Mutations in a minibinder against a STAS domain-containing protein from Planctomycetota

Target sequence: MGIQNWSEDVILVNLATEPDMGDELQTVIDLVAENTTQDVVVDFADTDIITSSSIAKLLKLRKVLCDNGRTLVFCSVSPKTRSIFSVTGLESVFDFMDDSFVALASLQLAN

Starting binder sequence: SLAAKRRKAKRVGKRLMEVLVEVKGDQIPDEMIELHRSAIGDAIEAADAEVLDKMGPQMEKNLDELIEELRRRNN

Predicted structure:
Amino acid sequence: MGIQNWSEDVILVNLATEPDMGDELQTVIDLVAENTTQDVVVDFADTDIITSSSIAKLLKLRKVLCDNGRTLVFCSVSPKTRSIFSVTGLESVFDFMDDSFVALASLQLAN
Amino acid sequence: SLAAKRRKAKRVGKRLMEVLVEVKGDQIPDEMIELHRSAIGDAIEAADAEVLDKMGPQMEKNLDELIEELRRRNN
Repeated sequence: MGIQNWSEDVILVNLATEPDMGDELQTVIDLVAENTTQDVVVDFADTDIITSSSIAKLLKLRKVLCDNGRTLVFCSVSPKTRSIFSVTGLESVFDFMDDSFVALASLQLAN
Repeated sequence: SLAAKRRKAKRVGKRLMEVLVEVKGDQIPDEMIELHRSAIGDAIEAADAEVLDKMGPQMEKNLDELIEELRRRNN
């Protein structure tokens, strides 16, 4: 399972490939709905393909985190996957960083 | 209203995909075109009003840019 408690305040998700991605995202949604003190970094490094249903789950994840005042950051997003976010207008909705090291460091500094 | 924002976003998204296929359809695999189309639809259905307020203007900007590209190709 690609879900890690990187710290007590941050979950790092090494996003699973399809078809497992949706179930993994649902697990993360459930975790942050119960523990409202955590930020999430989603690392796309191992995935190149994403389904529309997984994109919908990313929006649901964003909603739960925003409602709790927490942060969602994507990193390591391939150009192909980034294009989908761009065309759909979702690039302005999510926060992107180059890799998990940068993303995790930015969350530590924001606290 | 949320329903009105969704209806507008769906209208813009449909037009955006039509123009995208016309301008870049030969550069993008059919499966990726369909992924873009389904992603727009599913994102609109999943979005709350805040997300639609960010998504909508960006999709309109994307559409305007593609329409300009299409006009240059036709001239």

All structures and changes in binding described here were computed, and none was measured.

1. The first candidate introduced Glu18→Asp and Ser38→Ala into the starting binder. Glu18, in helix 1, had no lasting target contact, and Ser38, in helix 2, only grazed target Ser52. The candidate was expected to bind about as well as the start, which remained the current lead. Asp18 stayed clear of the target and Ala38 still grazed it, suggesting that little depended on the serine hydroxyl here.

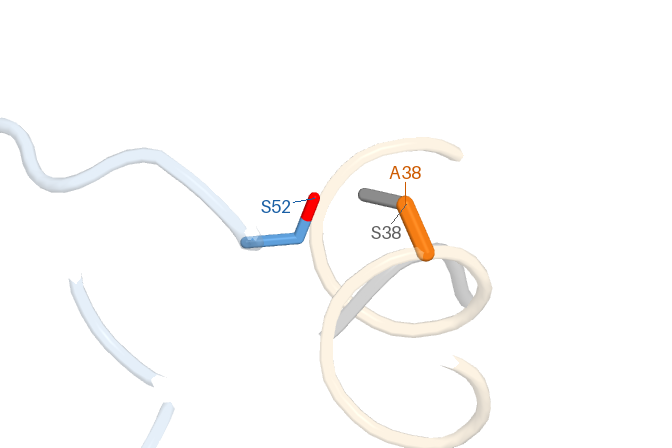
Ser38→Ala beside target Ser52, with the old side chain in gray, the new one in orange and target residues in blue. Each close-up shows one of several predicted models, with close polar atoms joined by dashes; the text counts only contacts that most of the models share.

2. Met17→Trp replaced a helix 1 residue that brushed target Val87, and Ala43→Met a helix 2 residue that brushed target Leu59 and Leu90. A much weaker binder was expected. Trp17 made no stable contact, while Met43 reached target Ile55 and Thr88. Binder Leu35, His36 and Ile40 lost their packing on target Ile84, Val87 and Thr88, respectively. Although other contacts formed, the longer side chain may have unseated helix 2.

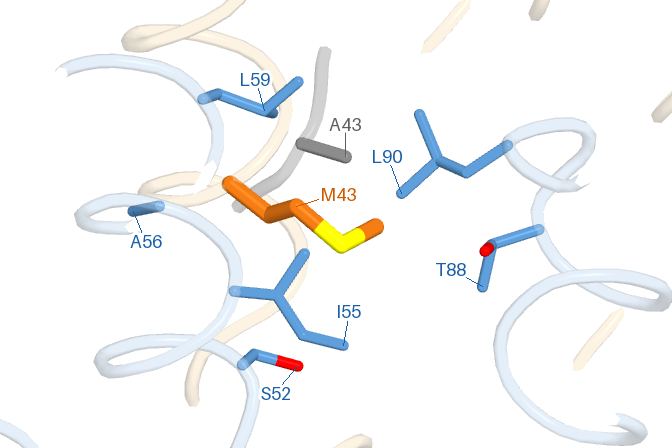
Ala43→Met with target Ile55, Leu59, Thr88 and Leu90.

3. Leu35→Tyr was paired with Met59→His. In helix 2, Leu35 had rested against target Thr51 and Ile84, and in helix 3, Met59 had lain on target Thr88. This candidate was expected to be a far weaker binder, and it could not be placed reliably on the target. Rigid, partly polar rings may have fitted poorly where more flexible nonpolar chains had been.

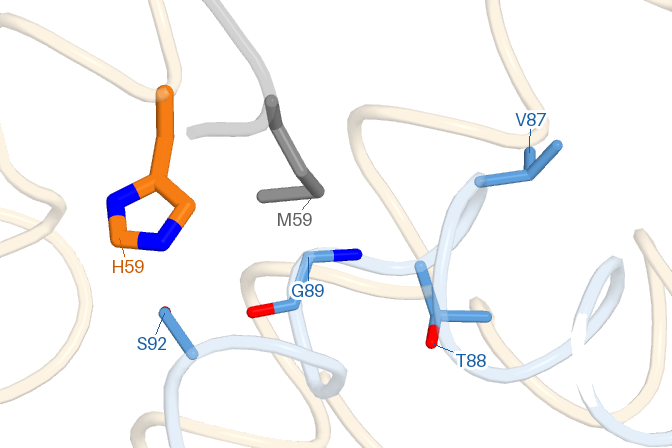
Met59→His, overlaid on the earlier design's pose, with target Val87, Thr88 and Gly89.

4. Glu50→Gln and Gln58→Arg both altered helix 3, where Glu50 formed a salt bridge with target Arg62 and Gln58 lay against target Gly89. The result was expected to be a much weaker binder. No dependable bound arrangement emerged. Removing an acid and adding a base plausibly made the helix less suited to a surface bearing target Arg62 and Lys63.

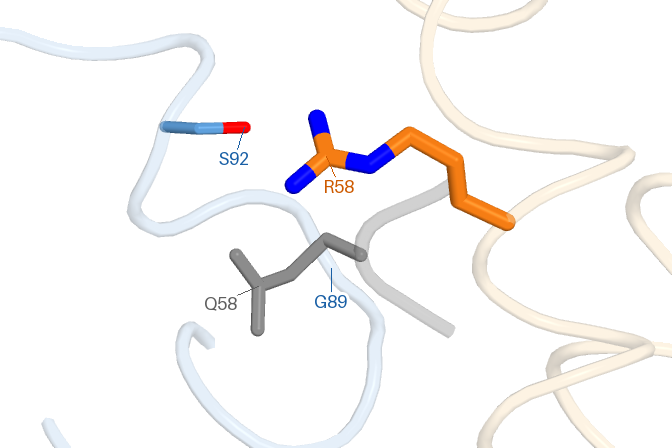
Gln58→Arg, overlaid on the earlier design's pose, with target Gly89 and Ser92.

5. Leu20→Ala shortened a helix 1 residue at the edge of target Val87, while Leu35→Lys put a charge on the residue packed against target Thr51 and Ile84. Together they were expected to give a far weaker binder. Ala20 lost contact, Lys35 merely skimmed target Ile49 and Ile50, and binder Met32 came off target Ile84. The loss of nonpolar cover over that isoleucine was a likely cost.

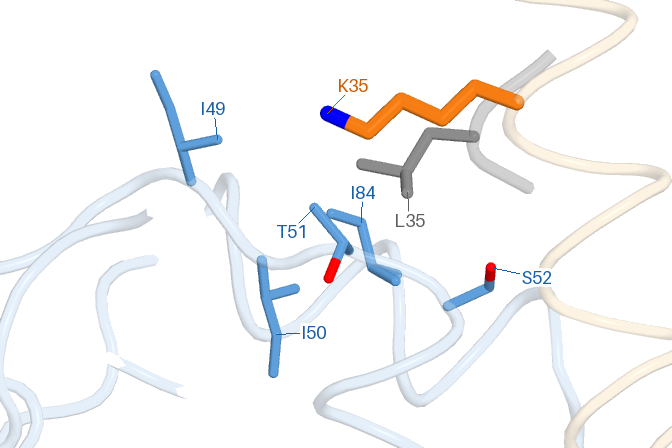
Leu35→Lys with target Ile49, Ile50, Thr51 and Ile84.

6. Ala46→Gly and Val51→Ala trimmed two residues that shared target Leu59. Ala46, in helix 2, also touched target Ala56, and Val51, in helix 3, touched target Val93. The candidate was expected to be a weaker binder. Gly46 hardly reached target Leu59, and Ala51 kept only target Val93. New contacts, including a salt bridge from binder Asp48 to target Arg62, apparently did not offset the thinner packing. Glycine may also have loosened the helix.

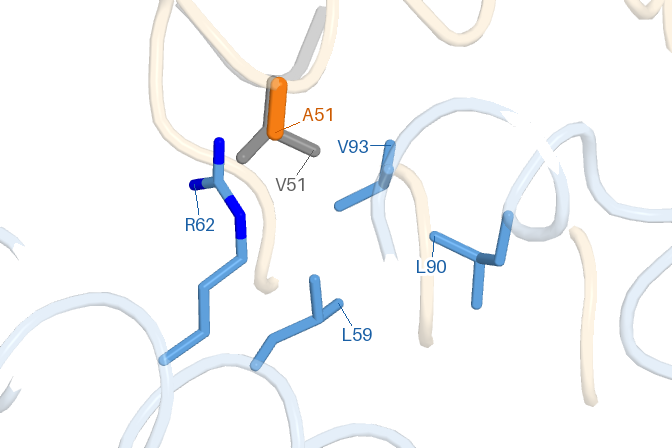
Val51→Ala with target Leu59, Arg62, Leu90 and Val93.

7. Arg6→Lys changed a helix 1 residue with no regular target contact, and Glu50→Asp shortened the acid paired with target Arg62. This candidate was expected to be a stronger binder, and it became the current lead with both mutations. Lys6 made no lasting contact and Asp50 kept the salt bridge. Binder Asp48 and Val51 now packed against target Lys63 and Arg62, respectively, while binder Met59 eased off target Thr88. The shorter acid may have drawn this region closer, though neither mutation was tested alone.

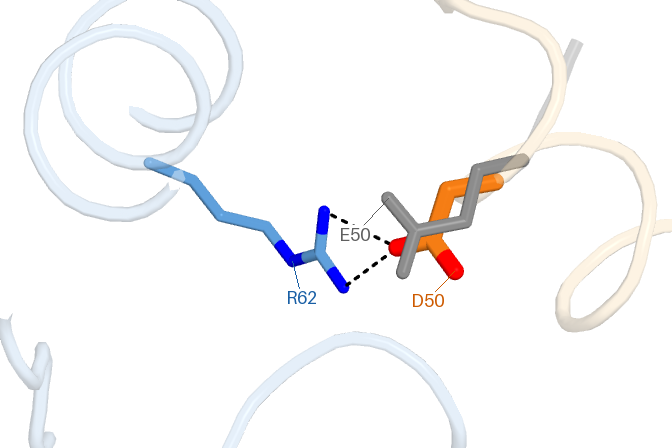
Glu50→Asp with target Arg62.

8. Leu20→Ile was combined with Ser38→Arg. In the current lead, Leu20 grazed target Val87 and Ser38 was hydrogen-bonded to target Ser52. The pair was expected to make a much weaker binder. Ile20 and Arg38 packed against those same partners, but the hydrogen bond disappeared, and binder Ala43 and Ala46 left target Leu90 and Leu59. Since alanine had been tolerated at position 38, bulk or charge seemed a likelier problem than the missing hydroxyl.

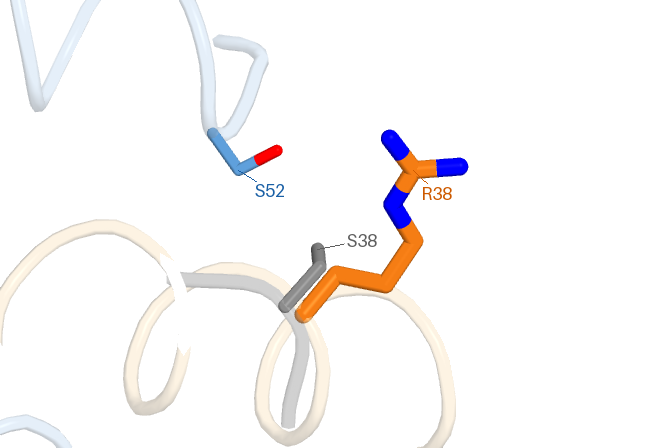
Ser38→Arg with target Ser52.

9. His36→Phe and Ala43→Ile enlarged two helix 2 residues that lay on target Val87 and Leu90, respectively. A weaker binder was expected. Phe36 spread over target Ser83, Ile84 and Val87, and Ile43 over target Ile55, Thr88 and Leu90. However, binder Met32, Leu35 and Ala46 lost their packing on target Ile84, Thr51 and Leu59, respectively. As in candidate 2, added bulk at position 43 may have disturbed neighboring contacts.

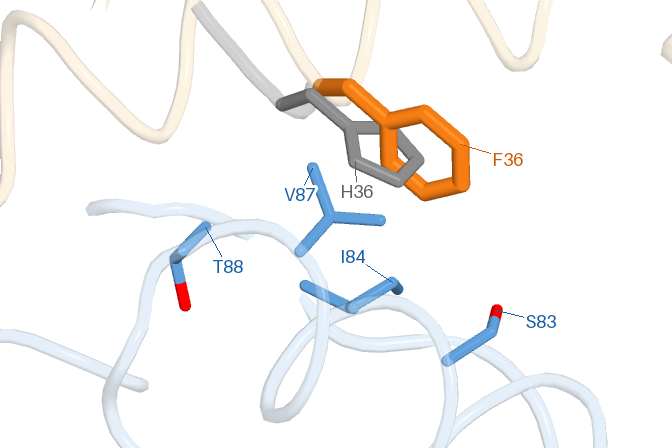
His36→Phe with target Ser83, Ile84, Val87 and Thr88.

10. Leu35→Ile and Ile40→Pro changed the helix 2 residues that met target Thr51 and Ile84, and target Thr88, respectively. The candidate was expected to be a far weaker binder. Ile35 retained only target Ile84, while Pro40 still touched target Thr88. Binder helix 1 took over from His36 on target Val87. Proline lacks the backbone NH needed for helical hydrogen bonding and may have distorted helix 2.

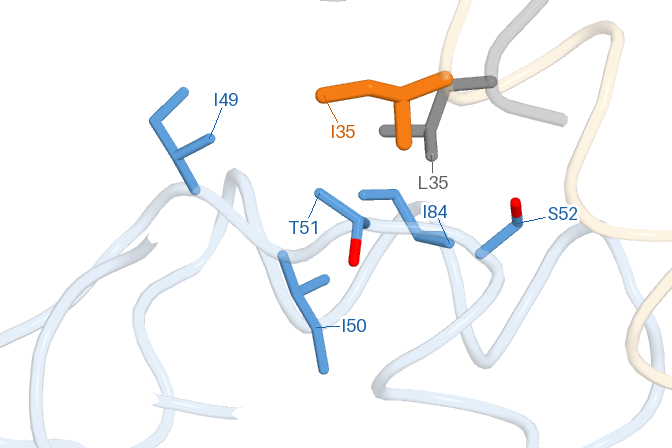
Leu35→Ile with target Thr51, Ser52 and Ile84.

11. Gln58→Met and Met59→Ala altered adjacent residues of helix 3. Gln58 had packed against target Gly89, and Met59 had lightly touched target Thr88 and Gly89. The expectation was a much weaker binder. Met58 added target Ser92, Ala59 just reached target Gly89, and binder Asp48 stopped packing on target Lys63. These modest changes did not explain so large a drop.

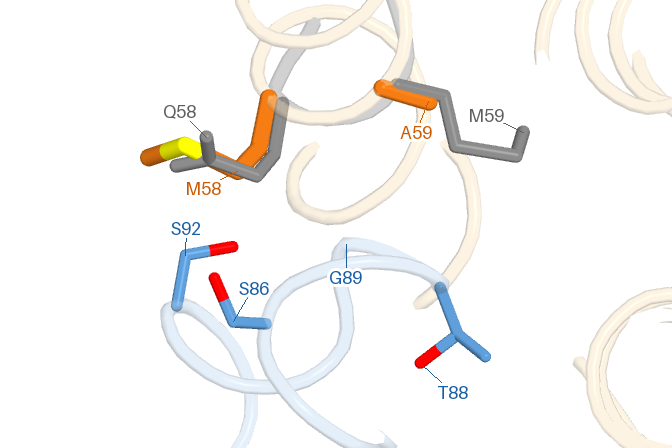
Gln58→Met and Met59→Ala with target Thr88, Gly89 and Ser92.

12. Ser38→Tyr replaced the hydrogen-bond partner of target Ser52, and Val51→Ile enlarged a residue set among target Leu59, Arg62 and Val93. This candidate was expected to be a far weaker binder. The binder shifted, neither new residue held a target contact, and binder Leu35, Ala43 and Ala46 lost packing. One or both side chains were probably too large for the original arrangement.

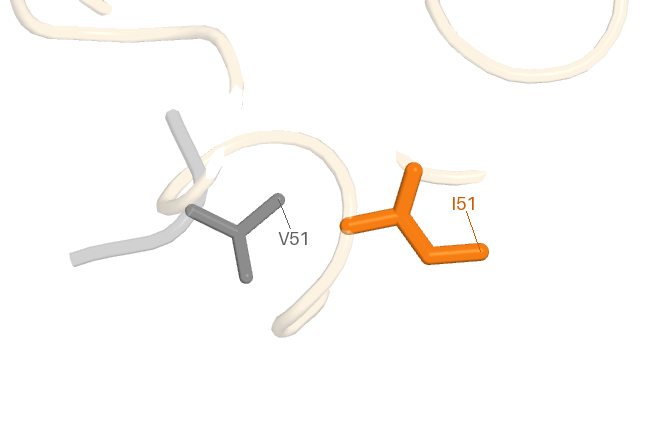
Val51→Ile, with the old binder overlaid on the new pose and no target residue within drawing range.

13. Asp42→Leu and Ala46→Trp lay toward the end of helix 2, where Asp42 was hydrogen-bonded to target Ser52 and Ala46 touched target Ala56 and Leu59. The candidate was expected to be neither a clearly stronger nor a clearly weaker binder, and the current lead was kept. Leu42 packed against target Ser52 and Ala56, while Trp46 only brushed target Ala56 and Lys60. New nonpolar contact may have balanced the lost hydrogen bond and packing.

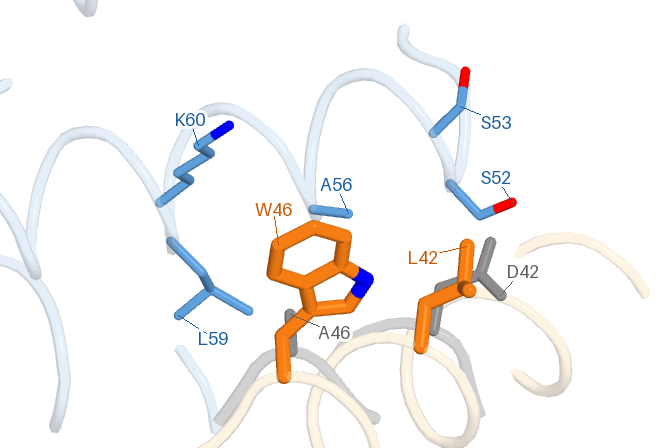
Asp42→Leu and Ala46→Trp with target Ser52, Ala56, Leu59 and Lys60.

14. Asp50→Asn neutralized the partner of target Arg62, and Gln58→Asn shortened the residue lying on target Gly89. A far weaker binder was expected, with no trustworthy placement on the target. The result echoed candidate 4 and suggested a need for negative charge at position 50, although both candidates also changed Gln58.

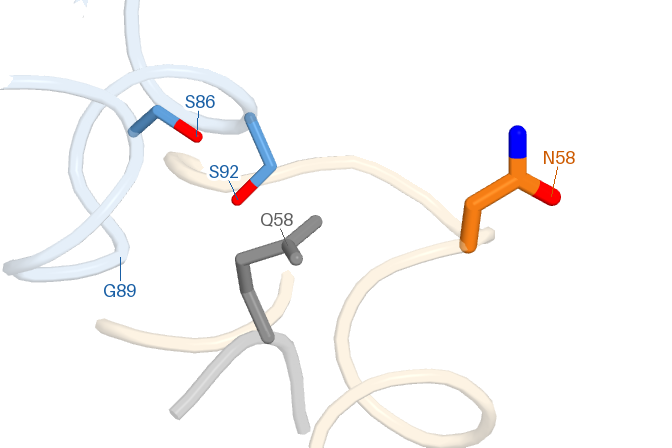
Gln58→Asn, overlaid on the earlier design's pose, with target Ser86, Gly89 and Ser92.

15. Ile40→Val trimmed the residue on target Thr88, and Lys54→Ile removed a helix 3 charge close to the like-charged target Arg62. Lys54 had also packed against target Ser92 and Val93 and made a backbone hydrogen bond with the former. The candidate was expected to be a much weaker binder. Both new residues kept their packing partners, but the hydrogen bond and the salt bridge from binder Asp50 to target Arg62 were lost. Any relief of repulsion was apparently outweighed.

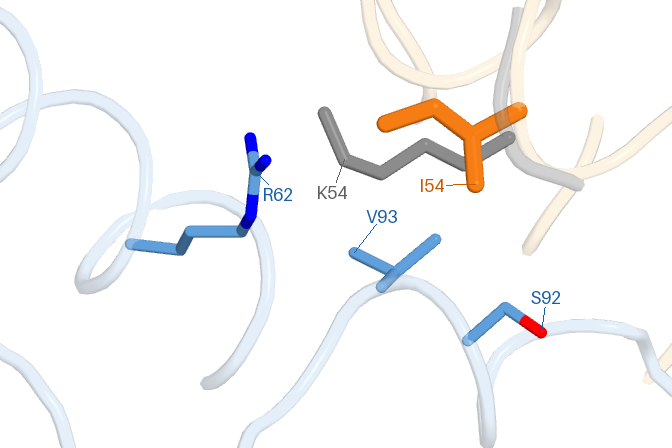
Lys54→Ile with target Arg62, Ser92 and Val93.

16. Met55→Leu and Gln58→Gly changed two helix 3 residues that met target Gly89, with Met55 also lying on target Leu90. These mutations were expected to yield a far weaker binder, and no reliable complex was obtained. Branched leucine may have fitted less well than methionine, and glycine may have both removed packing and destabilized the helix.

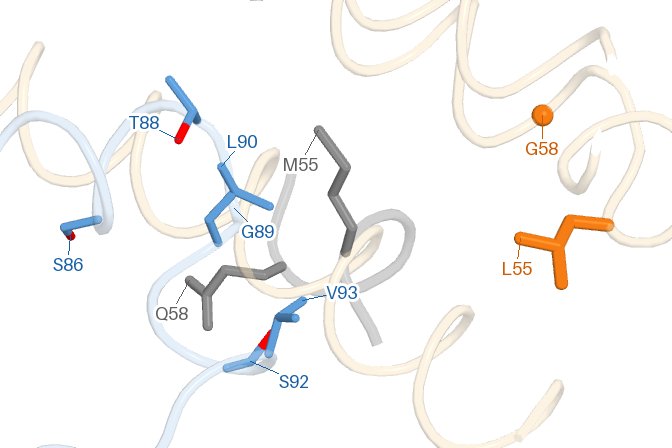
Met55→Leu and Gln58→Gly, overlaid on the earlier design's pose, with target Gly89, Leu90 and Val93.

17. Leu35→Phe enlarged the residue against target Thr51 and Ile84, and Asp48→Glu lengthened the loop residue that formed a salt bridge with target Lys63. The candidate was expected to be a much weaker binder. Its position on the target was uncertain. Because both mutations preserved their chemical class, shape was the likely problem, consistent with the earlier substitutions of Leu35.

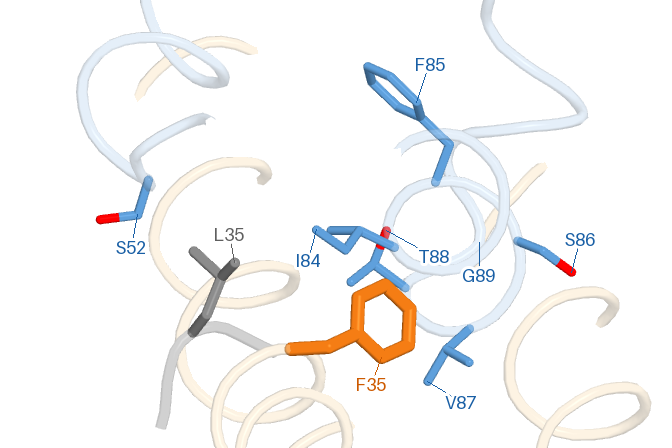
Leu35→Phe, overlaid on the earlier design's pose, with target Ser52, Ile84 and Val87.

18. His36→Leu replaced the helix 2 residue on target Val87, and Ala49→Asp changed a helix 3 residue with no persistent target contact. This candidate was expected to be a stronger binder, and it became the current lead with both mutations. Leu36 packed against target Ile84 and Val87 and, unlike Phe36 in candidate 9, did so with binder Met32 and Leu35 keeping their contacts. Leucine probably suited this nonpolar patch. Asp49 made no stable contact but may have steadied the start of its helix, so the gain could not be assigned to either mutation.

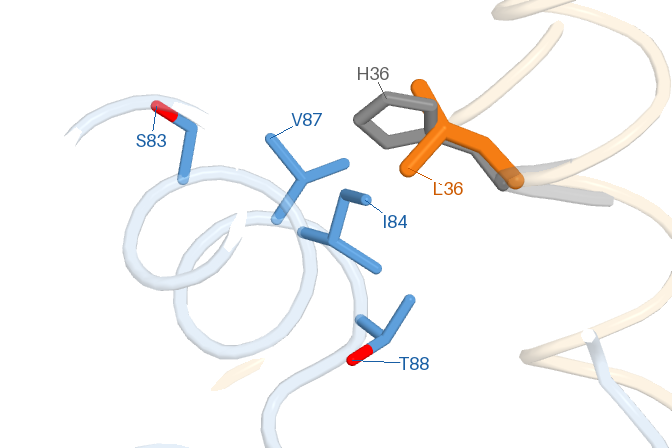
His36→Leu with target Ser83, Ile84, Val87 and Thr88.

Candidate 18 was the best design overall, carrying Arg6→Lys, His36→Leu, Ala49→Asp and Glu50→Asp. Its interface was predicted with confidence, and it was expected to be a much stronger binder than the start.

Final binder sequence: SLAAKKRKAKRVGKRLMEVLVEVKGDQIPDEMIELLRSAIGDAIEAADDDVLDKMGPQMEKNLDELIEELRRRNN

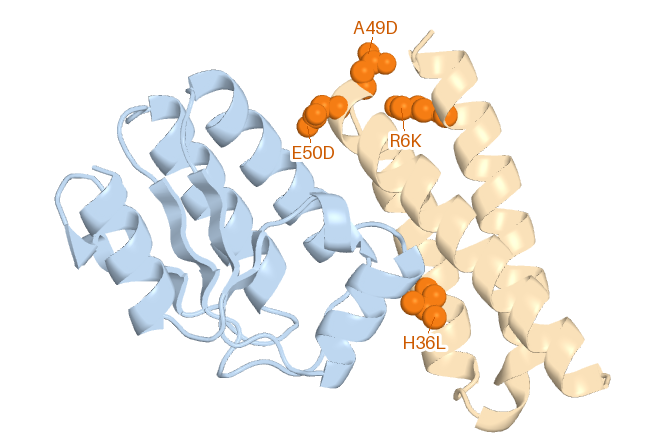
The final complex, with the target in pale blue, the binder in pale orange and side chains that differ from the start as orange spheres.

The predictions favored close nonpolar packing by binder helices 2 and 3, with acids at one edge. Because mutations came in pairs, preferences at single positions remained inferences. Binder Met32, Leu35 and Leu36 covered target Ile84 and its neighbors, and Ile40 met target Thr88. Medium-sized nonpolar side chains were favored there, especially leucine at position 35. Binder Ala43, Val51 and Met55 fitted against target Leu59, Leu90 and Val93, where the predictions preferred a small residue at position 43 and valine at position 51. Positions 42 and 46 appeared more tolerant, accepting larger nonpolar residues together.

Among polar contacts, the predictions favored binder Asp48 and Asp50 opposite target Lys63 and Arg62. They also favored keeping binder Lys54 by target Ser92 and Gln58 on target Gly89. Binder Asn62, never mutated, was hydrogen-bonded to the backbone of target Ser86 and Val87. The changes to avoid, by these predictions, were bulk at binder positions 38 and 43, a ring or charge at 35, loss of the acid at 50, replacement of Met59, and proline or glycine in the contacting helices.